The target is the effector component of the toluene-4-monooxygenase system from Ectopseudomonas mendocina.

Target sequence: STLADQALHNNNVGPIIRAGDLVEPVIETAEIDNPGKEITVEDRRAYVRIAAEGELILTRKTLEEQLGRPFNMQELEINLASFAGQIQADEDQIRFYFDKTM

Starting antibody Fv, numbered sequentially along each chain, with its residues marked heavy or light below: VH: QVQLQQSGPRLVRPSQTLSLTCAISGDSSSGNDYSESWIRQSPSRGLEWLGRTFSGFPGNNDYAVSVKSRITVNPDTSRNQFTLQLNSVTPEDTALYYCARHGNEDPNLPNTVFAYWGQGTLVTVSS VL: QSALTQPASVSGSPGQSITISCTGTSSDVGYDIEVNWYQQHPDKAPKVLLYEDSNRPSGVSSRFSGSKSGNTASLTISGLQAEDQADYHCSSLDANALAVFGGGTKLTVL

Backbone model:
Amino acid sequence: STLADQALHNNNVGPIIRAGDLVEPVIETAEIDNPGKEITVEDRRAYVRIAAEGELILTRKTLEEQLGRPFNMQELEINLASFAGQIQADEDQIRFYFDKTM
Amino acid sequence: QVQLQQSGPRLVRPSQTLSLTCAISGDSSSGNDYSESWIRQSPSRGLEWLGRTFSGFPGNNDYAVSVKSRITVNPDTSRNQFTLQLNSVTPEDTALYYCARHGNEDPNLPNTVFAYWGQGTLVTVSS
Amino acid sequence: QSALTQPASVSGSPGQSITISCTGTSSDVGYDIEVNWYQQHPDKAPKVLLYEDSNRPSGVSSRFSGSKSGNTASLTISGLQAEDQADYHCSSLDANALAVFGGGTKLTVL
Repeated sequence: STLADQALHNNNVGPIIRAGDLVEPVIETAEIDNPGKEITVEDRRAYVRIAAEGELILTRKTLEEQLGRPFNMQELEINLASFAGQIQADEDQIRFYFDKTM
Repeated sequence: QVQLQQSGPRLVRPSQTLSLTCAISGDSSSGNDYSESWIRQSPSRGLEWLGRTFSGFPGNNDYAVSVKSRITVNPDTSRNQFTLQLNSVTPEDTALYYCARHGNEDPNLPNTVFAYWGQGTLVTVSS
Repeated sequence: QSALTQPASVSGSPGQSITISCTGTSSDVGYDIEVNWYQQHPDKAPKVLLYEDSNRPSGVSSRFSGSKSGNTASLTISGLQAEDQADYHCSSLDANALAVFGGGTKLTVL
């Protein structure tokens, strides 16, 4: 395929998280909440891109387990610098996804 | 096809508030959350990102350090619009102002990309 | 003054290849830069040309290519044409994960 075709078939999704205490728990949560998926991590010092193909889910319950404390999904949202794909979020989880195959 | 149409005054006096509106049309109804930004352009500073809002994450706005104390960007999802308010303007705020929407579903562009831009509004700050 | 440095101007003749650089410091943009490129014709809004260093959206000519080495990203235009005369801007996230643009490069086609 051409480079234009590659752009149309780019299915990588996930958060870009500001550097800080949430990064490691988010990475671990991504691995736990998305079994069978390869989670890629690109550390740019000030921020970290965490991604999977097609869909990446982060649940509040798993984040709380990884942090060792109660957690409000708004705290994640405040630390979200950007993202790839589309977002569907509520108090219990945030889902990054791309449903189109083009 | 998504289009961004800007409106607002083109002349603002120093110390007043600059207010601009960006209306979004042609948006396919998918229920997706989007981010929208304001960007300005001047000969001396080039393109300068000012701030953004996420329509699905109330209170998760980011602003450029240079304007953070004076700027507010607000979504108005009921009218499919978002606004810029920049307080206490000076002649240094004279610029061509653009609104932009981040990312795209089809083709898939990441949210770091300013995929759609308004037509631009040249705002002059002078007495 | 921008966290991303671009040359102010570049020129070339039709048919030639030219390259526009975009460089950040590690203190301003972190360790490894990732840029999006925009083309802006006079009196028009910018349009995305490349994203994530080298990916072309649908409809962008294959004459435009991108690469990256460390904290320097490069846009290369091959087979230069008169309509390529425009301003070119790079953009990235800065050290605070806020969006930033380079100073812009005016390309003149002689």

Every structure here is computed, and every ranking is a prediction drawn from a modeled interface rather than a measurement.

## Step 1

With heavy F57A, heavy P110W and light G30D, the design probably ranks worse, so the start remains the parent sequence. Heavy F57 in CDR-H2 lies against target E77, L80, I87, A89 and I94, a mostly hydrophobic patch that alanine hardly reaches. The pose shifts, the tryptophan finds broader packing, and the aspartate pairs with target R45, but these gains may not repay the missing ring.

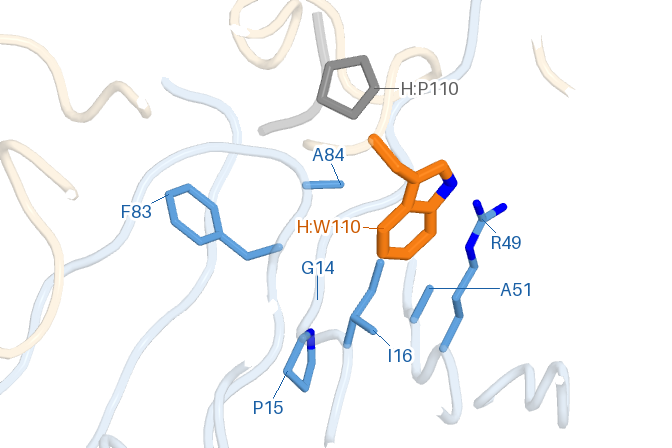
Heavy P110W beside target I16, R49 and F83, with the old side chain gray, the new one orange and target residues blue. In every panel, a dashed line is a polar contact in that particular model; the text follows the consensus of the predictions, so the two can differ.

## Step 2

Heavy E105R, N108G and N111S, all in CDR-H3, rank better and are carried forward. The arginine packs against target Q86, which the glutamate only grazes. The glycine meets target N10 backbone to backbone, and the serine preserves hydrogen bonds to target S82 and F83. Heavy N104 also gains contacts with target F83 and G85, suggesting a closer fit for the whole loop.

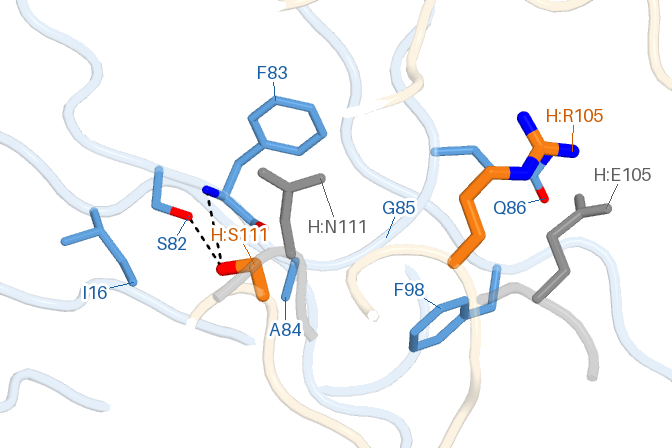
Heavy N111S and E105R with target S82, F83 and Q86.

## Step 3

Heavy G103S and R105N with light E34L and A95S rank about the same and are not kept. In CDR-L1, leucine gives up the salt bridges to target R44 and R49 but also removes a negative charge near target E42, which may compensate. The pose shifts, and heavy position 105 leaves target Q86.

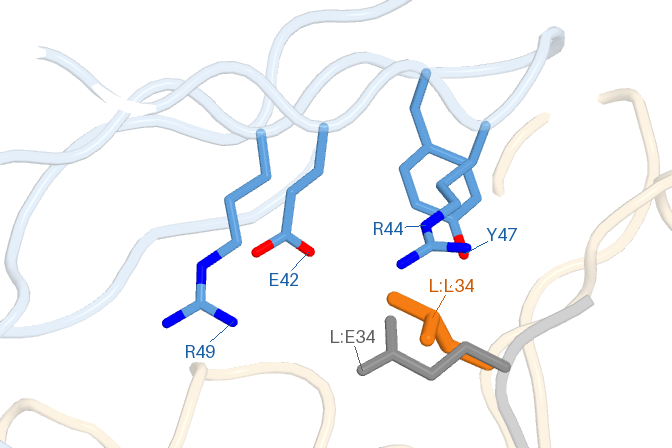
Light E34L with target E42, R44 and R49.

## Step 4

Combining heavy F57K and G108W with light Y31E and S58I ranks worse, and the parent sequence stays. No reliable pose emerges, so any explanation rests on the old contacts. Lysine would bring charge to the ring's site by target I87, and tryptophan might crowd the backbone approach to target N10.

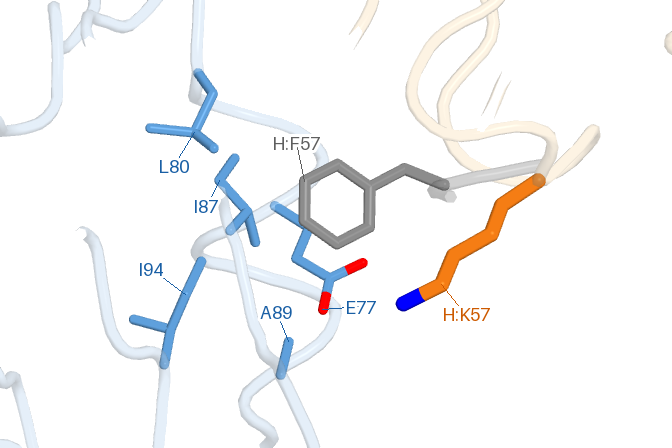
Heavy F57K with target E77, L80 and I87.

## Step 5

Heavy G108H plus light E34W, E52Q and S58Y ranks far worse and is dropped. The complex cannot be placed with confidence. Light E34 and E52, the acidic partners of target R49, disappear together, and a bulky residue again replaces the glycine at target N10. Either change could be responsible.

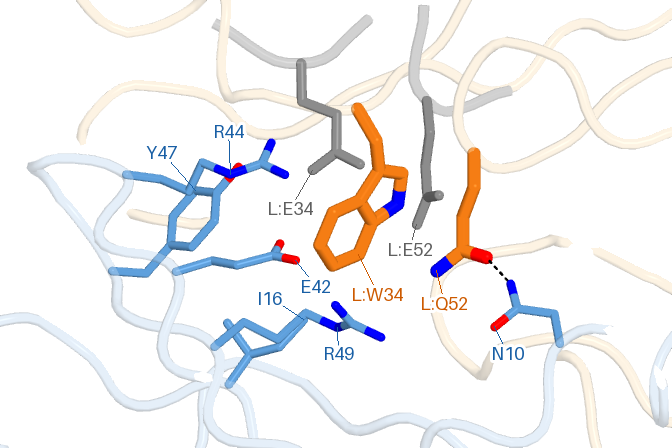
Light E34W and E52Q with target E42, R44 and R49.

## Step 6

The pair heavy D33V and light I33Q ranks worse, leaving the parent sequence in place. In CDR-H1, valine trades the aspartate's hydrogen bond to the target I87 backbone, and its contact with Q86, for packing on F83. The glutamine bonds to the target R44 backbone. Meanwhile heavy N104 loses contacts with target F83 and G85, so the cost may lie in CDR-H3.

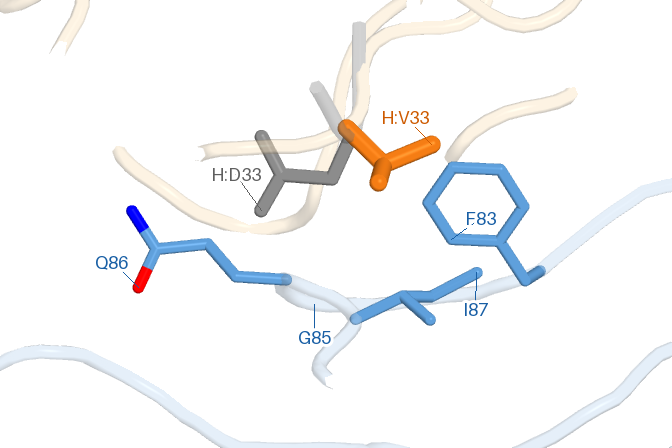
Heavy D33V with target F83, Q86 and I87.

## Step 7

Heavy R105I with light D32E and E34D leaves the ranking essentially unchanged, and the parent sequence stands. Both light positions stay acidic and keep their salt bridges to target R44, though the shorter light D34 exchanges target R49 for a hydrogen bond to Y47. The isoleucine loses target Q86 as the pose shifts, so that contact looks replaceable.

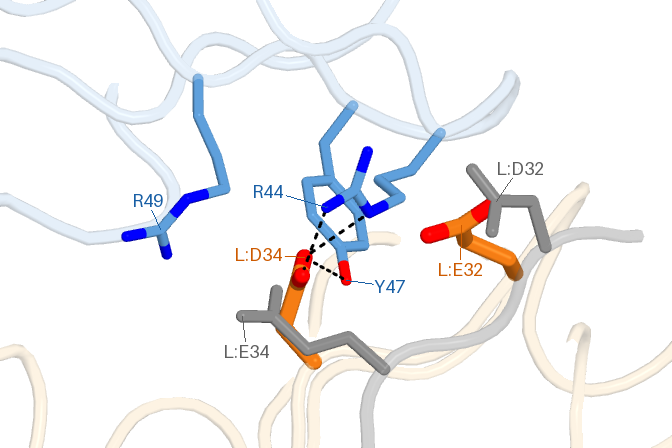
Light E34D and D32E with target R44, Y47 and R49.

## Step 8

Heavy D33V, now with light Y31E, ranks about level with the parent sequence and is not adopted. Valine again packs on target F83 and I87, and heavy N104 again loses contacts. The glutamate adds a salt bridge to target R45 while still packing against it, which may offset those losses.

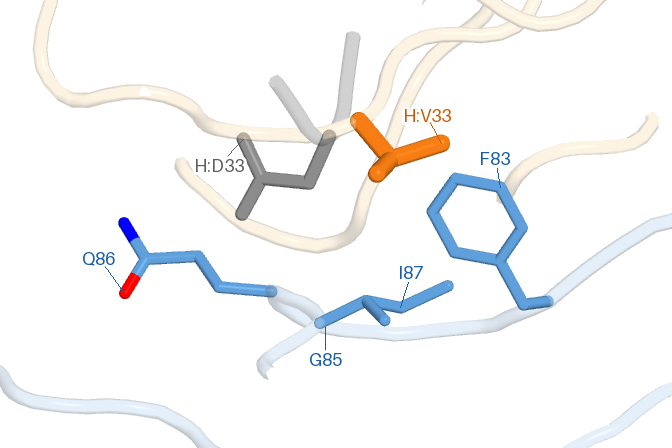
Heavy D33V beside target F83, G85 and I87.

## Step 9

Heavy L109M and T112H with light I33Q and E34L rank better, giving a new parent sequence. The contacts do not explain this well: the methionine has no steady partner, and the histidine and glutamine only brush the target. Leucine still rests on target R44 and may relieve repulsion from E42, but the same edit comes with no net gain in step 3.

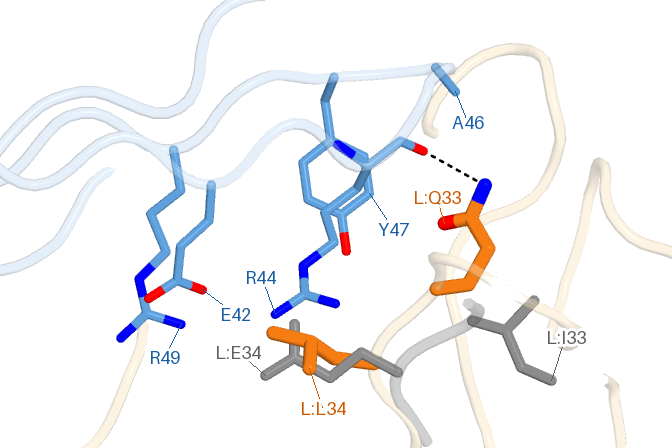
Light E34L and I33Q with target E42, R44 and Y47.

## Step 10

With light D32W and N96W, the design ranks far worse and is discarded. In the parent sequence, light D32 hydrogen-bonds through its backbone to target R44, while light N96 has no stable contact. The new pose is too uncertain to interpret, though large rings may be hard to accommodate in these loops.

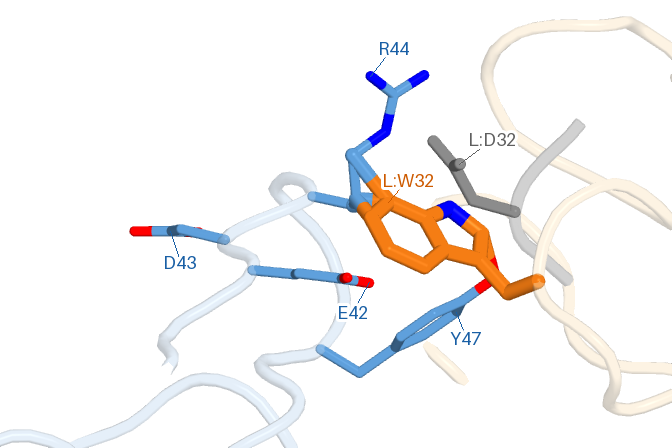
Light D32W near target D43, R44 and Y47, with the old binder laid onto the new pose.

## Step 11

Heavy F54H and S111I together with light D32Q and S54T rank far worse, and none is kept. Heavy F54 spans target L80, S82 and F83, whereas the more polar histidine holds only F83. Isoleucine cannot make the serine's side-chain hydrogen bonds to target S82 and the F83 backbone. These losses plausibly outweigh the glutamine's new bond to target R45.

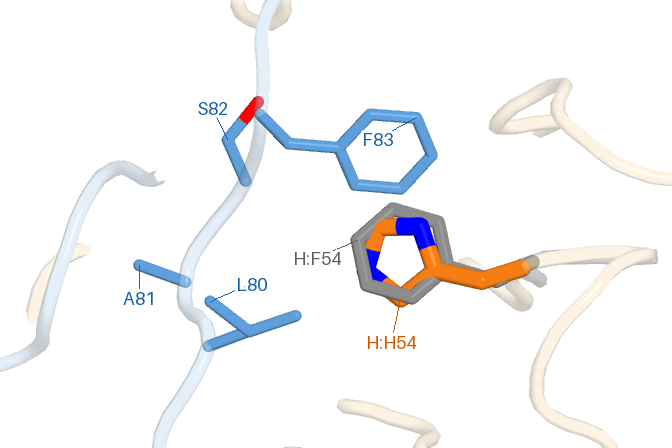
Heavy F54H with target L80, S82 and F83.

## Step 12

The CDR-H3 edits heavy R105V and P107S rank worse, so the parent sequence holds. In a shifted pose, valine sits on target G85 and F98 rather than Q86, and serine loses the proline's packing on F98. The proline's rigidity may also help shape the loop.

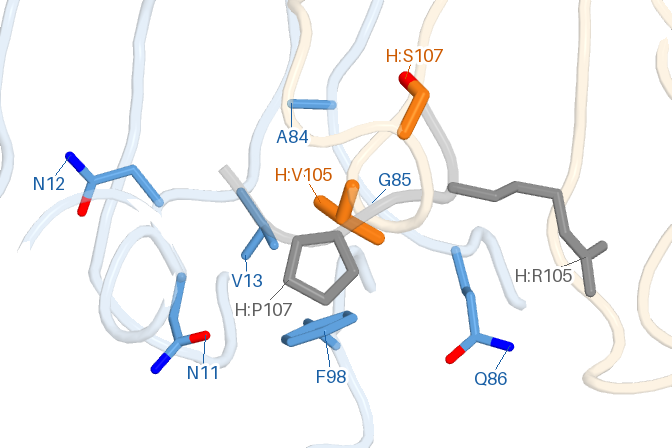
Heavy R105V and P107S with target G85, Q86 and F98.

## Step 13

A design carrying heavy D33M, heavy H112V and light N55Q ranks worse and is set aside. Methionine finds no steady partner where aspartate holds target Q86 and I87. The valine backbone bonds to target S82, but the pose moves and heavy R105 and P107 lose their packing, which may be the larger effect.

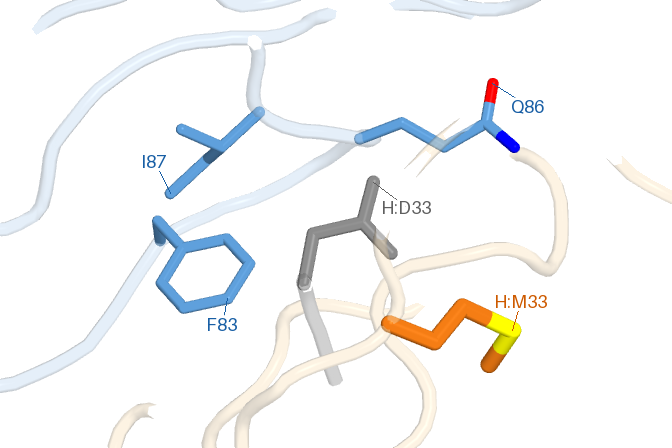
Heavy D33M with target F83, Q86 and I87.

## Step 14

Light S26T, S27D, Y51N and R56N make little difference to the ranking and are not retained. All sit at the margin of this interface or outside it. The pose shifts and the threonine backbone bonds to target R45, without evident benefit.

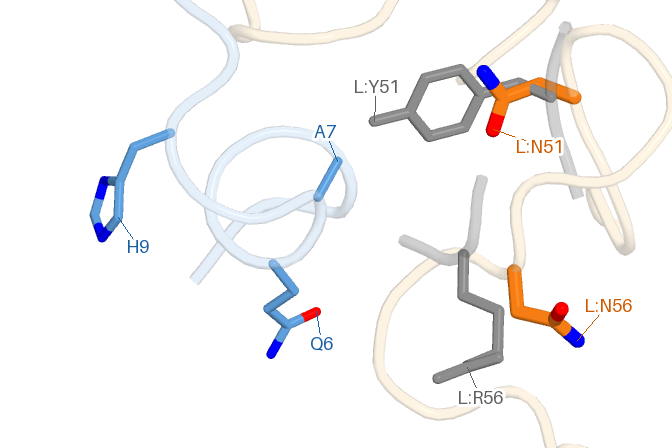
Light R56N and Y51N with target Q6, A7 and H9.

## Step 15

Heavy N60I and N104E with light A95V roughly tie with the parent sequence, which stays. The asparagines' hydrogen bonds to the target backbone at E77, L80 and G85 are lost. In the shifted pose, glutamate packs on target Q86 and M102, and valine engages target A46 and Y47, apparently an even trade.

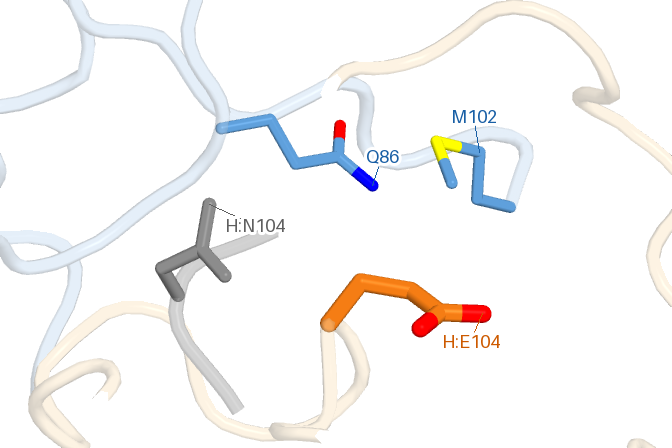
Heavy N104E near target Q86 and M102, with the old binder superposed on the new pose.

## Step 16

Heavy D33N, G108P and H112S with the reversion light L34E rank far worse and are rejected. There is no dependable pose to read. Proline restricts the backbone and lacks an amide hydrogen, so it could disrupt the glycine's pairing with target N10, although the other edits may contribute.

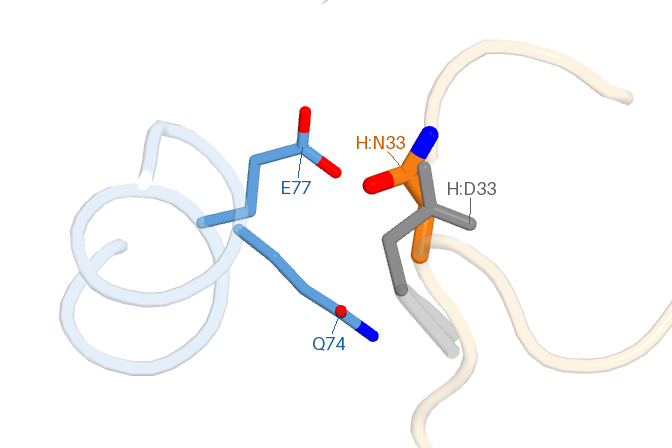
Heavy D33N near target Q74 and E77, with the old binder laid onto the new pose.

## Step 17

Heavy D33V with heavy H102G ranks far better and becomes the parent sequence. Valine packs on target F83 and I87 as before, and heavy position 102 has no steady target contact in either form. The pose shifts, however: heavy N104 and R105 lose contacts, the backbones of heavy P107 and G108 bond to target G85 and R49 respectively, and heavy P110 settles on target I16.

The glycine may let CDR-H3 reseat itself. It is never tested alone, though, and the earlier valine designs also lack the step 9 edits, so the credit belongs to the combination.

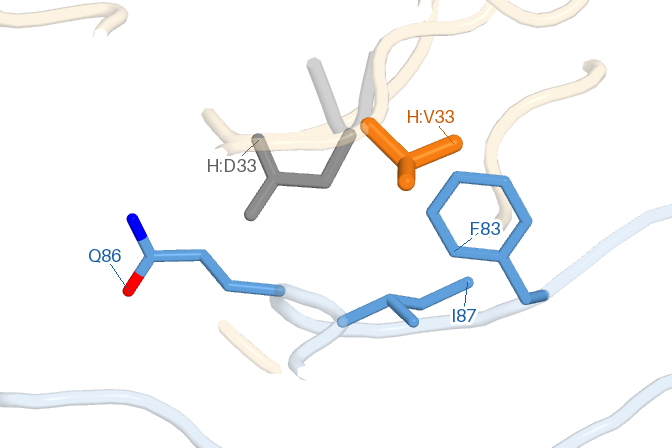
Heavy D33V against target F83, Q86 and I87.

## What the predictions favor

The step 17 design is the best overall, ranking far better than the start with a confidently predicted interface. It carries heavy D33V, H102G, E105R, N108G, L109M, N111S and T112H, plus light I33Q and E34L.

Final sequence: VH: QVQLQQSGPRLVRPSQTLSLTCAISGDSSSGNVYSESWIRQSPSRGLEWLGRTFSGFPGNNDYAVSVKSRITVNPDTSRNQFTLQLNSVTPEDTALYYCARGGNRDPGMPSHVFAYWGQGTLVTVSS VL: QSALTQPASVSGSPGQSITISCTGTSSDVGYDQLVNWYQQHPDKAPKVLLYEDSNRPSGVSSRFSGSKSGNTASLTISGLQAEDQADYHCSSLDANALAVFGGGTKLTVL

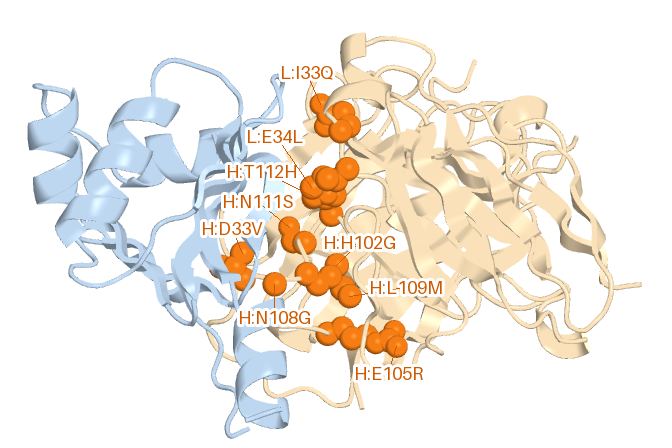
The final complex, with the target pale blue, the binder pale orange and side chains that differ from the start as orange spheres.

The predictions favor hydrophobic cover over target L80, F83, I87, A89 and I94, supplied by aromatic heavy F54 and F57 and, in the final setting, compact heavy V33. At the edge of this patch, heavy N60 bonds to the target backbone and acidic heavy D62 pairs with target R18.

In CDR-H3, they favor small residues that allow close hydrogen bonding: heavy P107 at target G85, heavy G108 at target N10, and heavy S111 at target S82 and F83, supported by heavy H112. Positions without direct contact, such as heavy G102, may matter through loop shape.

The light chain faces target R44, R45, Y47 and R49, where a mix of charge and packing fares best. Light D32 and E52 provide salt bridges, light Q33 provides hydrogen bonds, and light L34 and L93 provide nonpolar contact. Light position 34, close to target E42, need not be acidic.

The predictions argue against removing either CDR-H2 phenylalanine, putting bulk or proline at heavy 108, losing the hydroxyl at heavy 111, and placing tryptophan at light 32 or 34. Each of these comes with other edits, so its individual cost remains an inference.